# Interface mutations in a nanobody designed against Immunity protein 70

The target is Immunity protein 70 from Actinomycetes.

Target sequence: MGLMLFPGDGDVTSPDVSWSYTSFHMFREWLADVEGFTLAEMNGFGGDRAWSSISTTLTPLLDHPDDDGSLTTTQCAVMLPRLEAIIDQFHPEDSDPVLQRRVDDTRQLVTVMKYCLDKGAELLFG

Starting nanobody, numbered sequentially rather than by an antibody scheme: QLQLQESGPGLVKPSETLSLTCTVSGGSITSLNYAWGWIRQPPGKGLEWIGDILGSGYTLYNPSLENRVTISVDTSKNQFSLKLSSVTAADTAVYYCARSKVTNEGELEEDVRGQGTLVTVSS

The predicted pose of the binder on its target:
Amino acid sequence: MGLMLFPGDGDVTSPDVSWSYTSFHMFREWLADVEGFTLAEMNGFGGDRAWSSISTTLTPLLDHPDDDGSLTTTQCAVMLPRLEAIIDQFHPEDSDPVLQRRVDDTRQLVTVMKYCLDKGAELLFG
Amino acid sequence: QLQLQESGPGLVKPSETLSLTCTVSGGSITSLNYAWGWIRQPPGKGLEWIGDILGSGYTLYNPSLENRVTISVDTSKNQFSLKLSSVTAADTAVYYCARSKVTNEGELEEDVRGQGTLVTVSS
Repeated sequence: MGLMLFPGDGDVTSPDVSWSYTSFHMFREWLADVEGFTLAEMNGFGGDRAWSSISTTLTPLLDHPDDDGSLTTTQCAVMLPRLEAIIDQFHPEDSDPVLQRRVDDTRQLVTVMKYCLDKGAELLFG
Repeated sequence: QLQLQESGPGLVKPSETLSLTCTVSGGSITSLNYAWGWIRQPPGKGLEWIGDILGSGYTLYNPSLENRVTISVDTSKNQFSLKLSSVTAADTAVYYCARSKVTNEGELEEDVRGQGTLVTVSS
């Protein structure tokens, strides 16, 4: 049982990206670390730190239910430059298989979000 | 103080391309905190969103216009532009350029709008 992020265009052949719920949580923890904060300290994740105190464009993904809802094309467009920069930050010669998986997941998420922009479709959590 | 000024031809023939430029003064067009957009108001109708371009270069277009619209940036001139192809009389409107603030929630809120320029599509 897991989570899929997919375009809301009704086309089952569209690109998607998937995680177990545990893996998605770990992916978001990794993104928060890259952005310079600890996800577990935030409101909604067991902490009391306000999201307004964080300087990142990734808030729509990080402060989101993991089993329902969507991201708009605007939210995707706002996040894409930072996600692309994160991919570029980690050079292909790194030999850490966990890190490589995080980068590969980010790359696939970028692919899906770009598809959403192209189709004018929201990114659904399912 | 940021100011936006639309410029371009006021008359365009059917089937041709409508082309407008927005000149930005008092601020930089490349900030990731803002998006730069076009809206229009046909005679006797409400405002219609055309699209936005973010400081990053990513574009968002109204789906009803998507196939005919291009928004682009010239950073060296601190300008952004609109091209709308294959125009008809239905494209006659007052066209406005606008700046929107990017919110923490990843949404756009308009905070500055130009004075507008009438573009008439006519033979």

All structures and binding outcomes here are computed predictions, with no affinity measurements behind them.

## The CDR2 patch and accompanying CDR3 positions

Candidate 1 introduces p.Ser56His/p.Tyr58Leu/p.Leu60Phe/p.Glu107Tyr into the starting nanobody, the initial baseline. Binder Tyr58 lies against target Leu80, Pro81, Glu84, Lys114 and Leu117 and hydrogen-bonds to Glu84. Binder Ser56 meets target Pro81, Leu60 covers target Thr73, Thr74 and Ala77, and Glu107 grazes that same Thr74. Predicted affinity is much lower. No reliable binding pose emerges, and the loss cannot be assigned to any one mutation.

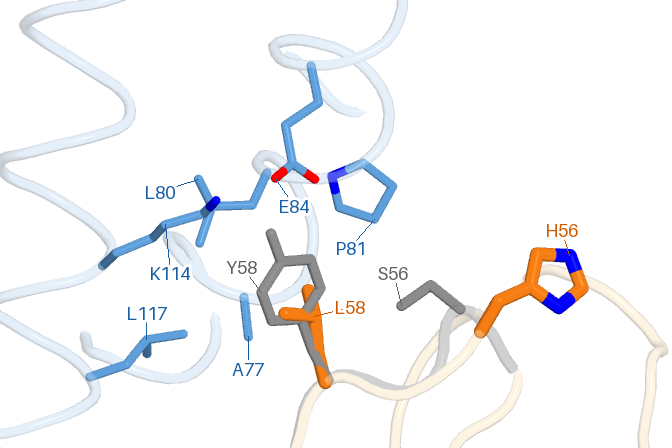
Mutations p.Tyr58Leu/p.Ser56His overlaid on the baseline pose near target Pro81 and Glu84, with old side chains gray, new ones orange and target residues blue. In every panel, a dashed line is a polar contact in that particular model; some don't hold up in repeat predictions, and the text doesn't count them.

Candidate 2 carries p.Tyr58Gly/p.Leu60His/p.Glu105Ile/p.Gly106Gln. Besides the CDR2 contacts just described, it alters binder Glu105, which has a backbone hydrogen bond to target Gln75, and binder Gly106, which skims target Pro60, Thr74, Gln75 and Val78. The calculation strongly disfavors it and cannot place it with confidence. Removing the tyrosine ring plausibly costs packing, although the other mutations may contribute.

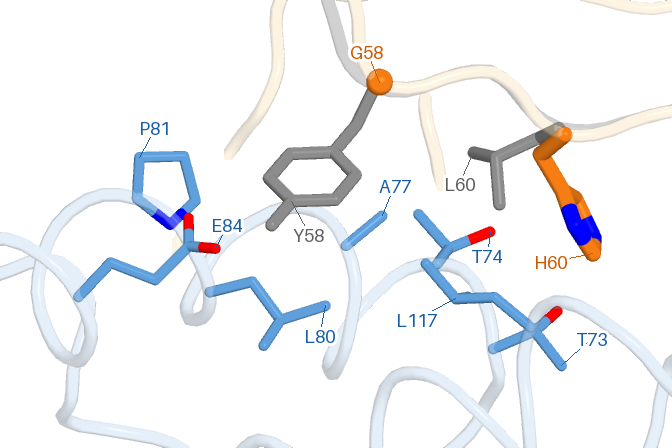
Mutations p.Tyr58Gly/p.Leu60His on the baseline pose, near target Thr73, Ala77 and Glu84.

Candidate 3 combines p.Leu54Val/p.Tyr58Trp/p.Gly106Trp/p.Leu108Asn. In the baseline, binder Leu54 rests on target Ala77 and Val78, and binder Leu108 on target Thr74. The set is expected to hurt. The nanobody docks differently: its Val54 meets target Met26, and its Trp58 contacts target Tyr21, Thr22 and His25, hydrogen-bonding to the histidine. Binder Trp106 lies on target Met1 and Gly2, pairing backbones with Met1, while binder Asn108 hydrogen-bonds to target Ser20. The move suggests that these side chains suit the original site poorly.

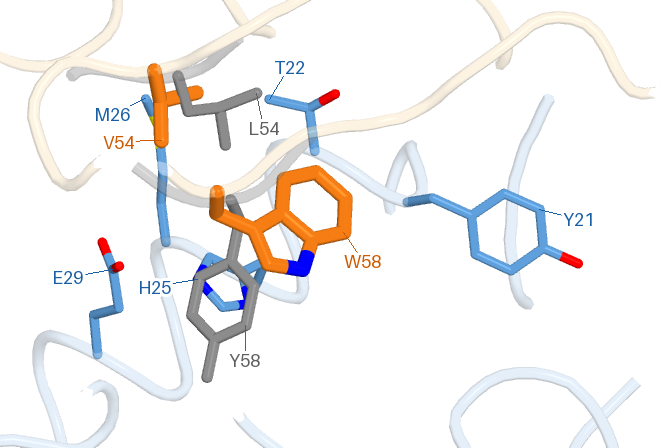
Mutations p.Tyr58Trp/p.Leu54Val near target Tyr21, His25 and Met26, with the baseline overlaid on the candidate's pose.

Candidate 4 isolates p.Tyr58Trp, replacing the ring that hydrogen-bonds to target Glu84. The predicted effect is strongly negative, and the pose is uncertain. Tryptophan is aromatic and can donate a hydrogen bond, but its bulk and differently placed donor probably fit this helical surface badly.

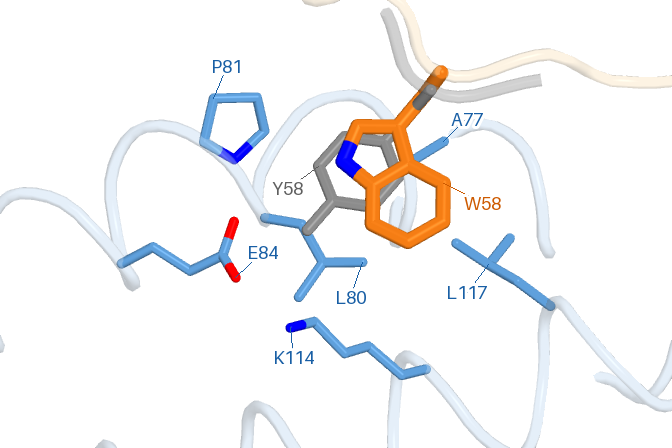
Mutation p.Tyr58Trp with target Leu80, Glu84 and Leu117.

Candidate 5, p.Tyr58Phe, removes only the hydroxyl from the same side chain. It is predicted to be very harmful, leaving no dependable pose. Because the ring is retained, the result points to the hydroxyl, and presumably its bond to target Glu84, as essential to this modelled interface.

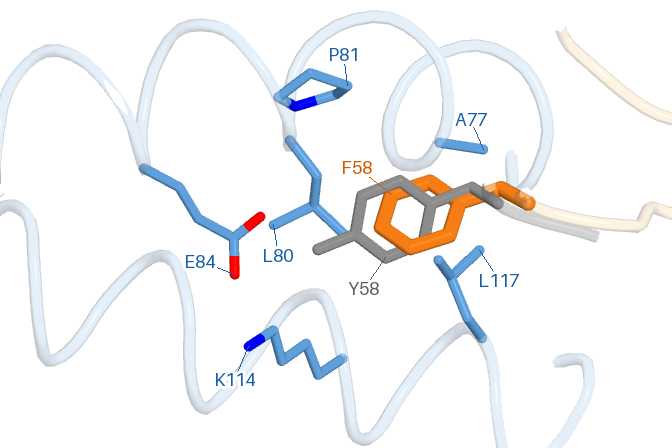
Mutation p.Tyr58Phe with target Pro81, Glu84 and Lys114.

Candidate 6, p.Tyr58Arg/p.Gly106Ala, changes that tyrosine together with the glycine beside target Gln75. Predicted affinity is far lower, with no convincing complex. Arginine could in principle pair with target Glu84, but may lack the tyrosine's fit. The alanine's effect cannot be separated.

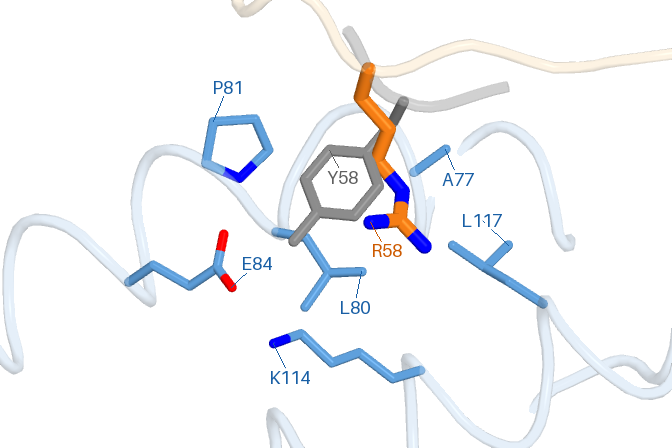
Mutation p.Tyr58Arg with target Glu84, Lys114 and Leu117.

## CDR3 around target Thr74 and Val78

Candidate 7 applies p.Val102Arg/p.Leu108Ser to the still unchanged baseline, where binder Val102 contacts target Val78 and binder Leu108 contacts target Thr74. The pair is expected to hurt greatly. No trustworthy pose results, perhaps because charged and polar groups replace nonpolar contacts.

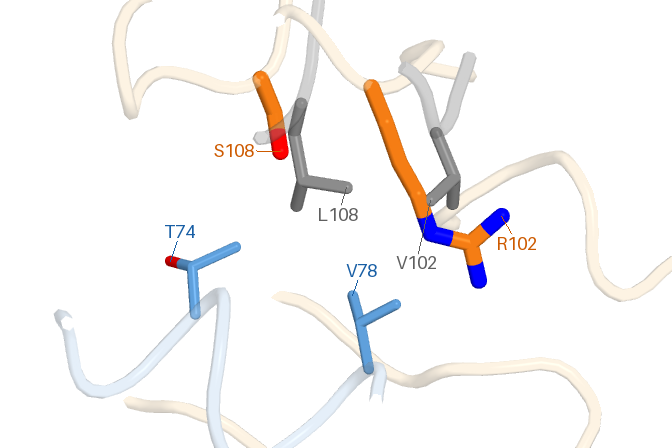
Mutations p.Val102Arg/p.Leu108Ser on the baseline pose, beside target Thr74 and Val78.

Candidate 8, p.Val102Tyr, changes only the residue facing target Val78. It is heavily disfavored by the calculation, and its placement is unresolved. A space suited to valine may be too tight for an aromatic ring.

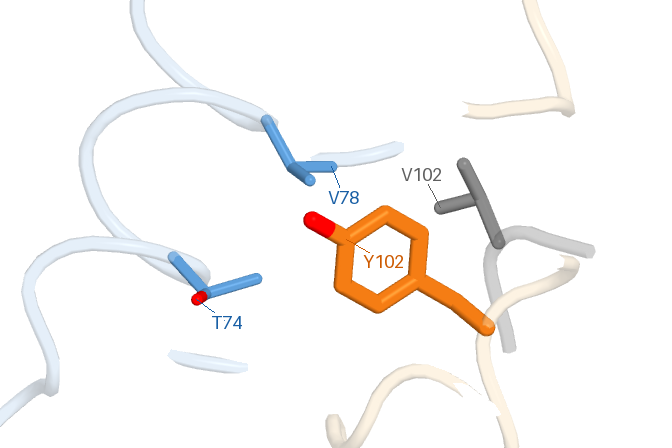
Mutation p.Val102Tyr on the baseline pose, beside target Thr74 and Val78.

Candidate 9 carries p.Leu54Ala/p.Gly106Leu/p.Glu107Lys/p.Leu108Met. Between them, the original leucines cover target Thr74, Ala77 and Val78, whereas the glycine and glutamate make only glancing contact. The predicted effect is large and negative. With no credible pose, lost packing cannot be distinguished from crowding or charge reversal.

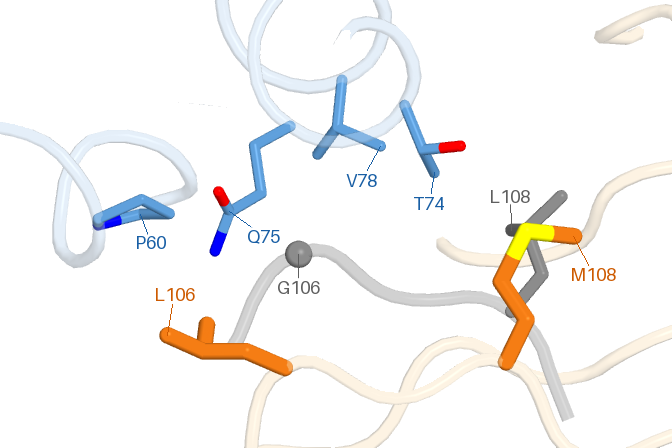
Mutations p.Gly106Leu/p.Leu108Met on the baseline pose, near target Pro60, Thr74 and Gln75.

Candidate 10 takes p.Gly106Leu alone, at the position skimming target Pro60, Thr74, Gln75 and Val78. Predicted affinity is much lower, and the nanobody has no settled pose. Glycine may matter here despite its light contact, either by leaving room or by permitting a backbone shape that leucine resists.

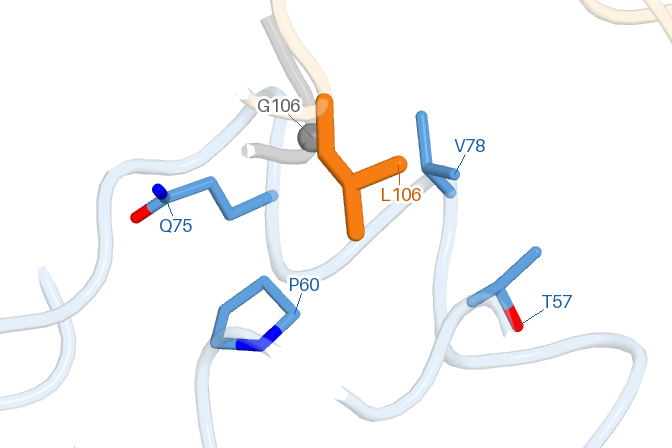
Mutation p.Gly106Leu with target Thr57, Pro60, Gln75 and Val78.

## CDR1, CDR3 and neighboring contacts

Candidate 11 introduces p.Asn33Phe/p.Asn104His. Binder Asn33 has no persistent target contact, and binder Asn104 only brushes target Thr59 and Pro60. The pair is predicted to be helpful and becomes the baseline. Binder Phe33 now lies on target loop residues Thr56 and Thr57, binder His104 meets target Ser52, and the unmutated binder Leu32 gains contact with target Pro81 and Arg82. The broader footprint probably explains the gain, though neither mutation can be credited alone.

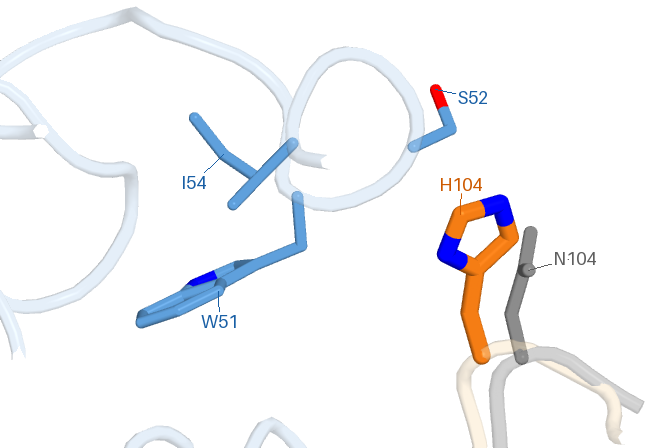
Mutation p.Asn104His with target Trp51, Ser52 and Ile54.

Candidate 12 adds p.Leu32Gly/p.Leu60Ile/p.Glu105Tyr/p.Leu108Asp to this baseline. The replaced residues contact target Pro81 and Arg82 from CDR1, Thr73, Thr74 and Ala77 from CDR2, and Thr74 and Gln75 from CDR3. The combination is expected to hurt severely. Its pose is indeterminate, possibly because leucine packing is disturbed in every binding loop at once.

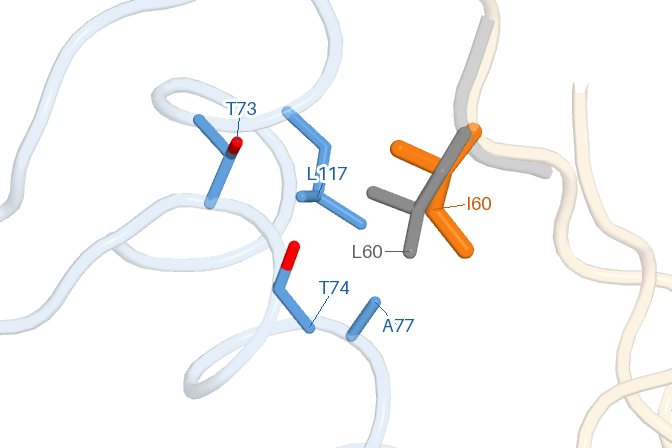
Mutation p.Leu60Ile on the baseline pose, near target Thr73, Thr74 and Ala77.

Candidate 13, p.His104Met, replaces the ring lying against target Ser52. Predicted affinity is lower. Methionine still touches that serine and also reaches target Trp51 and Thr59, so the contacts do not explain the decline. Histidine's flat, polar ring may simply suit the spot better.

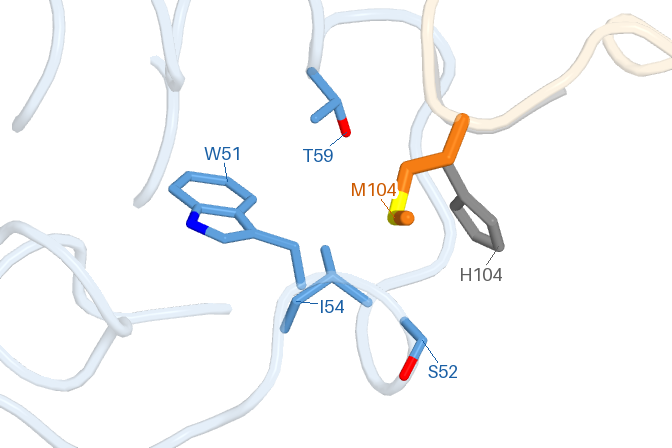
Mutation p.His104Met with target Trp51, Ser52 and Thr59.

Candidate 14 carries p.Leu32Ile/p.Phe33Leu/p.Ser56Thr/p.His104Ser, at positions touching target Ser52, Thr56, Thr57, Pro81 and Arg82. The calculation disfavors it by a wide margin and gives no reliable arrangement. Losing both recently acquired rings may contribute, but the other mutations cannot be excluded.

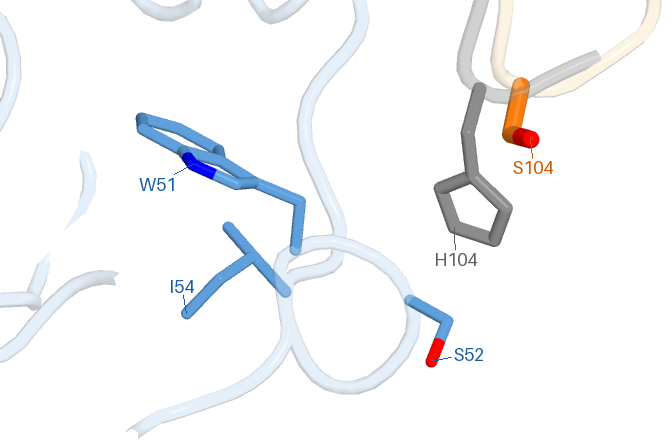
Mutation p.His104Ser with target Trp51, Ser52 and Ile54.

## CDR2 and CDR1 along the target helix

Candidate 15 is p.Ser56Met/p.Tyr58Leu/p.Leu60Tyr/p.Glu107Leu, affecting binder residues that face the target helix from Thr73 to Glu84. It is predicted to be highly harmful. No pose is well supported, consistent with loss of the tyrosine at binder position 58, although that change is not isolated here.

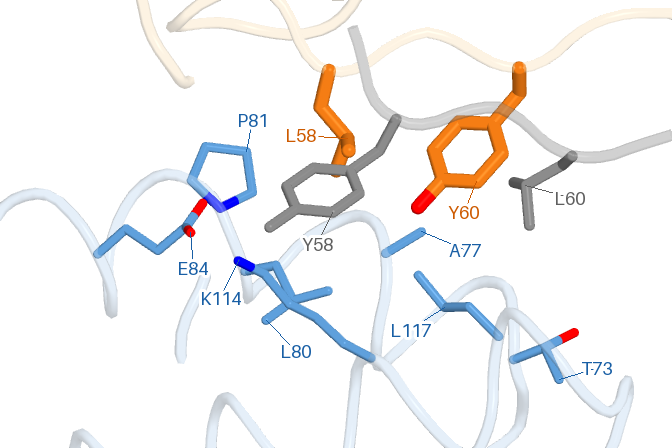
Mutations p.Tyr58Leu/p.Leu60Tyr with target Thr73, Ala77, Pro81 and Glu84.

Candidate 16, p.Gly57Lys, alters a binder residue with no lasting target contact. The predicted effect is positive, and the mutation joins Phe33 and His104 in the baseline. Binder Lys57 forms a salt bridge with target Glu84, already the partner of binder Tyr58. This attraction appears to outweigh both the nearby positive charge of target Lys114 and the loss of contact between binder Ser56 and target Pro81.

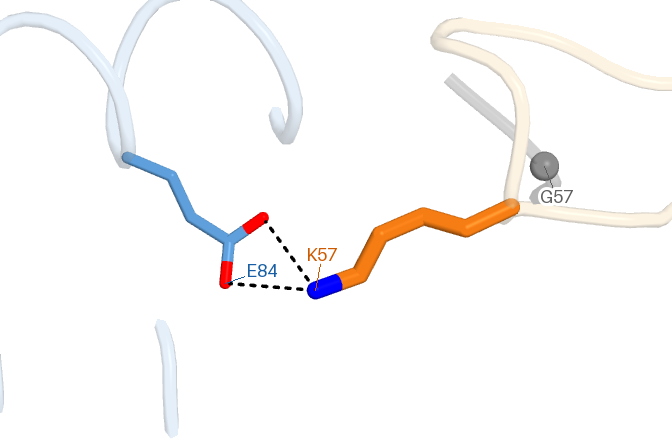
Mutation p.Gly57Lys with target Glu84.

Candidate 17 adds p.Ser31Asp/p.Leu32Ile/p.Leu54Ile/p.Ser56Gly. Neither serine steadily touches the target in this baseline, while binder Leu32 contacts target Pro81 and Arg82, and binder Leu54 contacts target Ala77 and Val78. The set is favored by the calculation and is kept. Both isoleucines preserve those contacts, and binder Ile32 also reaches target Thr57; binder Asp31 and Gly56 make no steady contact. Closer packing at position 32 is a possible reason, but that mutation is not isolated and also occurs in the disfavored candidate 14.

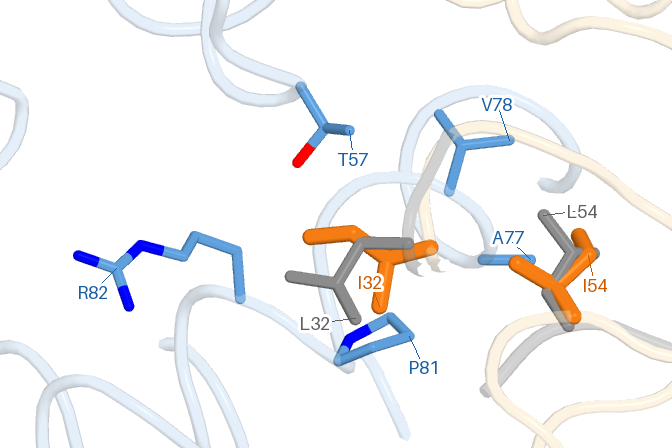
Mutations p.Leu32Ile/p.Leu54Ile with target Thr57, Ala77, Val78, Pro81 and Arg82.

## The assembled interface

Candidate 17 is the best design overall, with a confidently modelled interface and much higher predicted affinity than the start. It carries p.Ser31Asp/p.Leu32Ile/p.Asn33Phe/p.Leu54Ile/p.Ser56Gly/p.Gly57Lys/p.Asn104His.

Final sequence: QLQLQESGPGLVKPSETLSLTCTVSGGSITDIFYAWGWIRQPPGKGLEWIGDIIGGKYTLYNPSLENRVTISVDTSKNQFSLKLSSVTAADTAVYYCARSKVTHEGELEEDVRGQGTLVTVSS

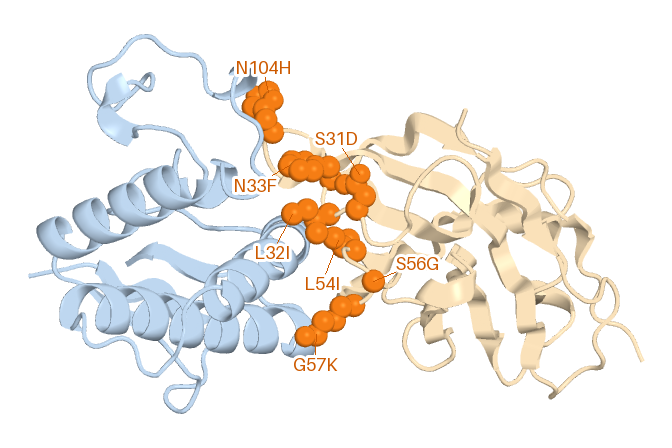
The whole final complex, with the target pale blue, the binder pale orange and side chains that differ from the start as orange spheres.

The predictions favor a binder anchored by Tyr58, whose ring covers the target around Leu80, Pro81 and Leu117 while its hydroxyl engages Glu84. A lysine at binder position 57 adds a salt bridge to the same glutamate. Medium-sized aliphatic side chains at binder positions 54, 60, 102 and 108 line the target helix from Thr73 to Val78, and binder Glu105 keeps a backbone hydrogen bond to target Gln75. At the edge, the favored combination places binder Ile32 on target Thr57, Pro81 and Arg82, binder Phe33 on the target loop from Ser55 to Thr57, and binder His104 on target Ser52.

Single mutations in the binder argue against replacing Tyr58, even with another aromatic residue, against bulky side chains at positions 102 and 106, and against methionine at 104. Polar replacements for Leu108 are also disfavored, though only tested in combinations. Overall, the predictions favor preserving the central contacts and adding new ones from neighboring positions that touch the target little or not at all, while leaving Gly106 in place.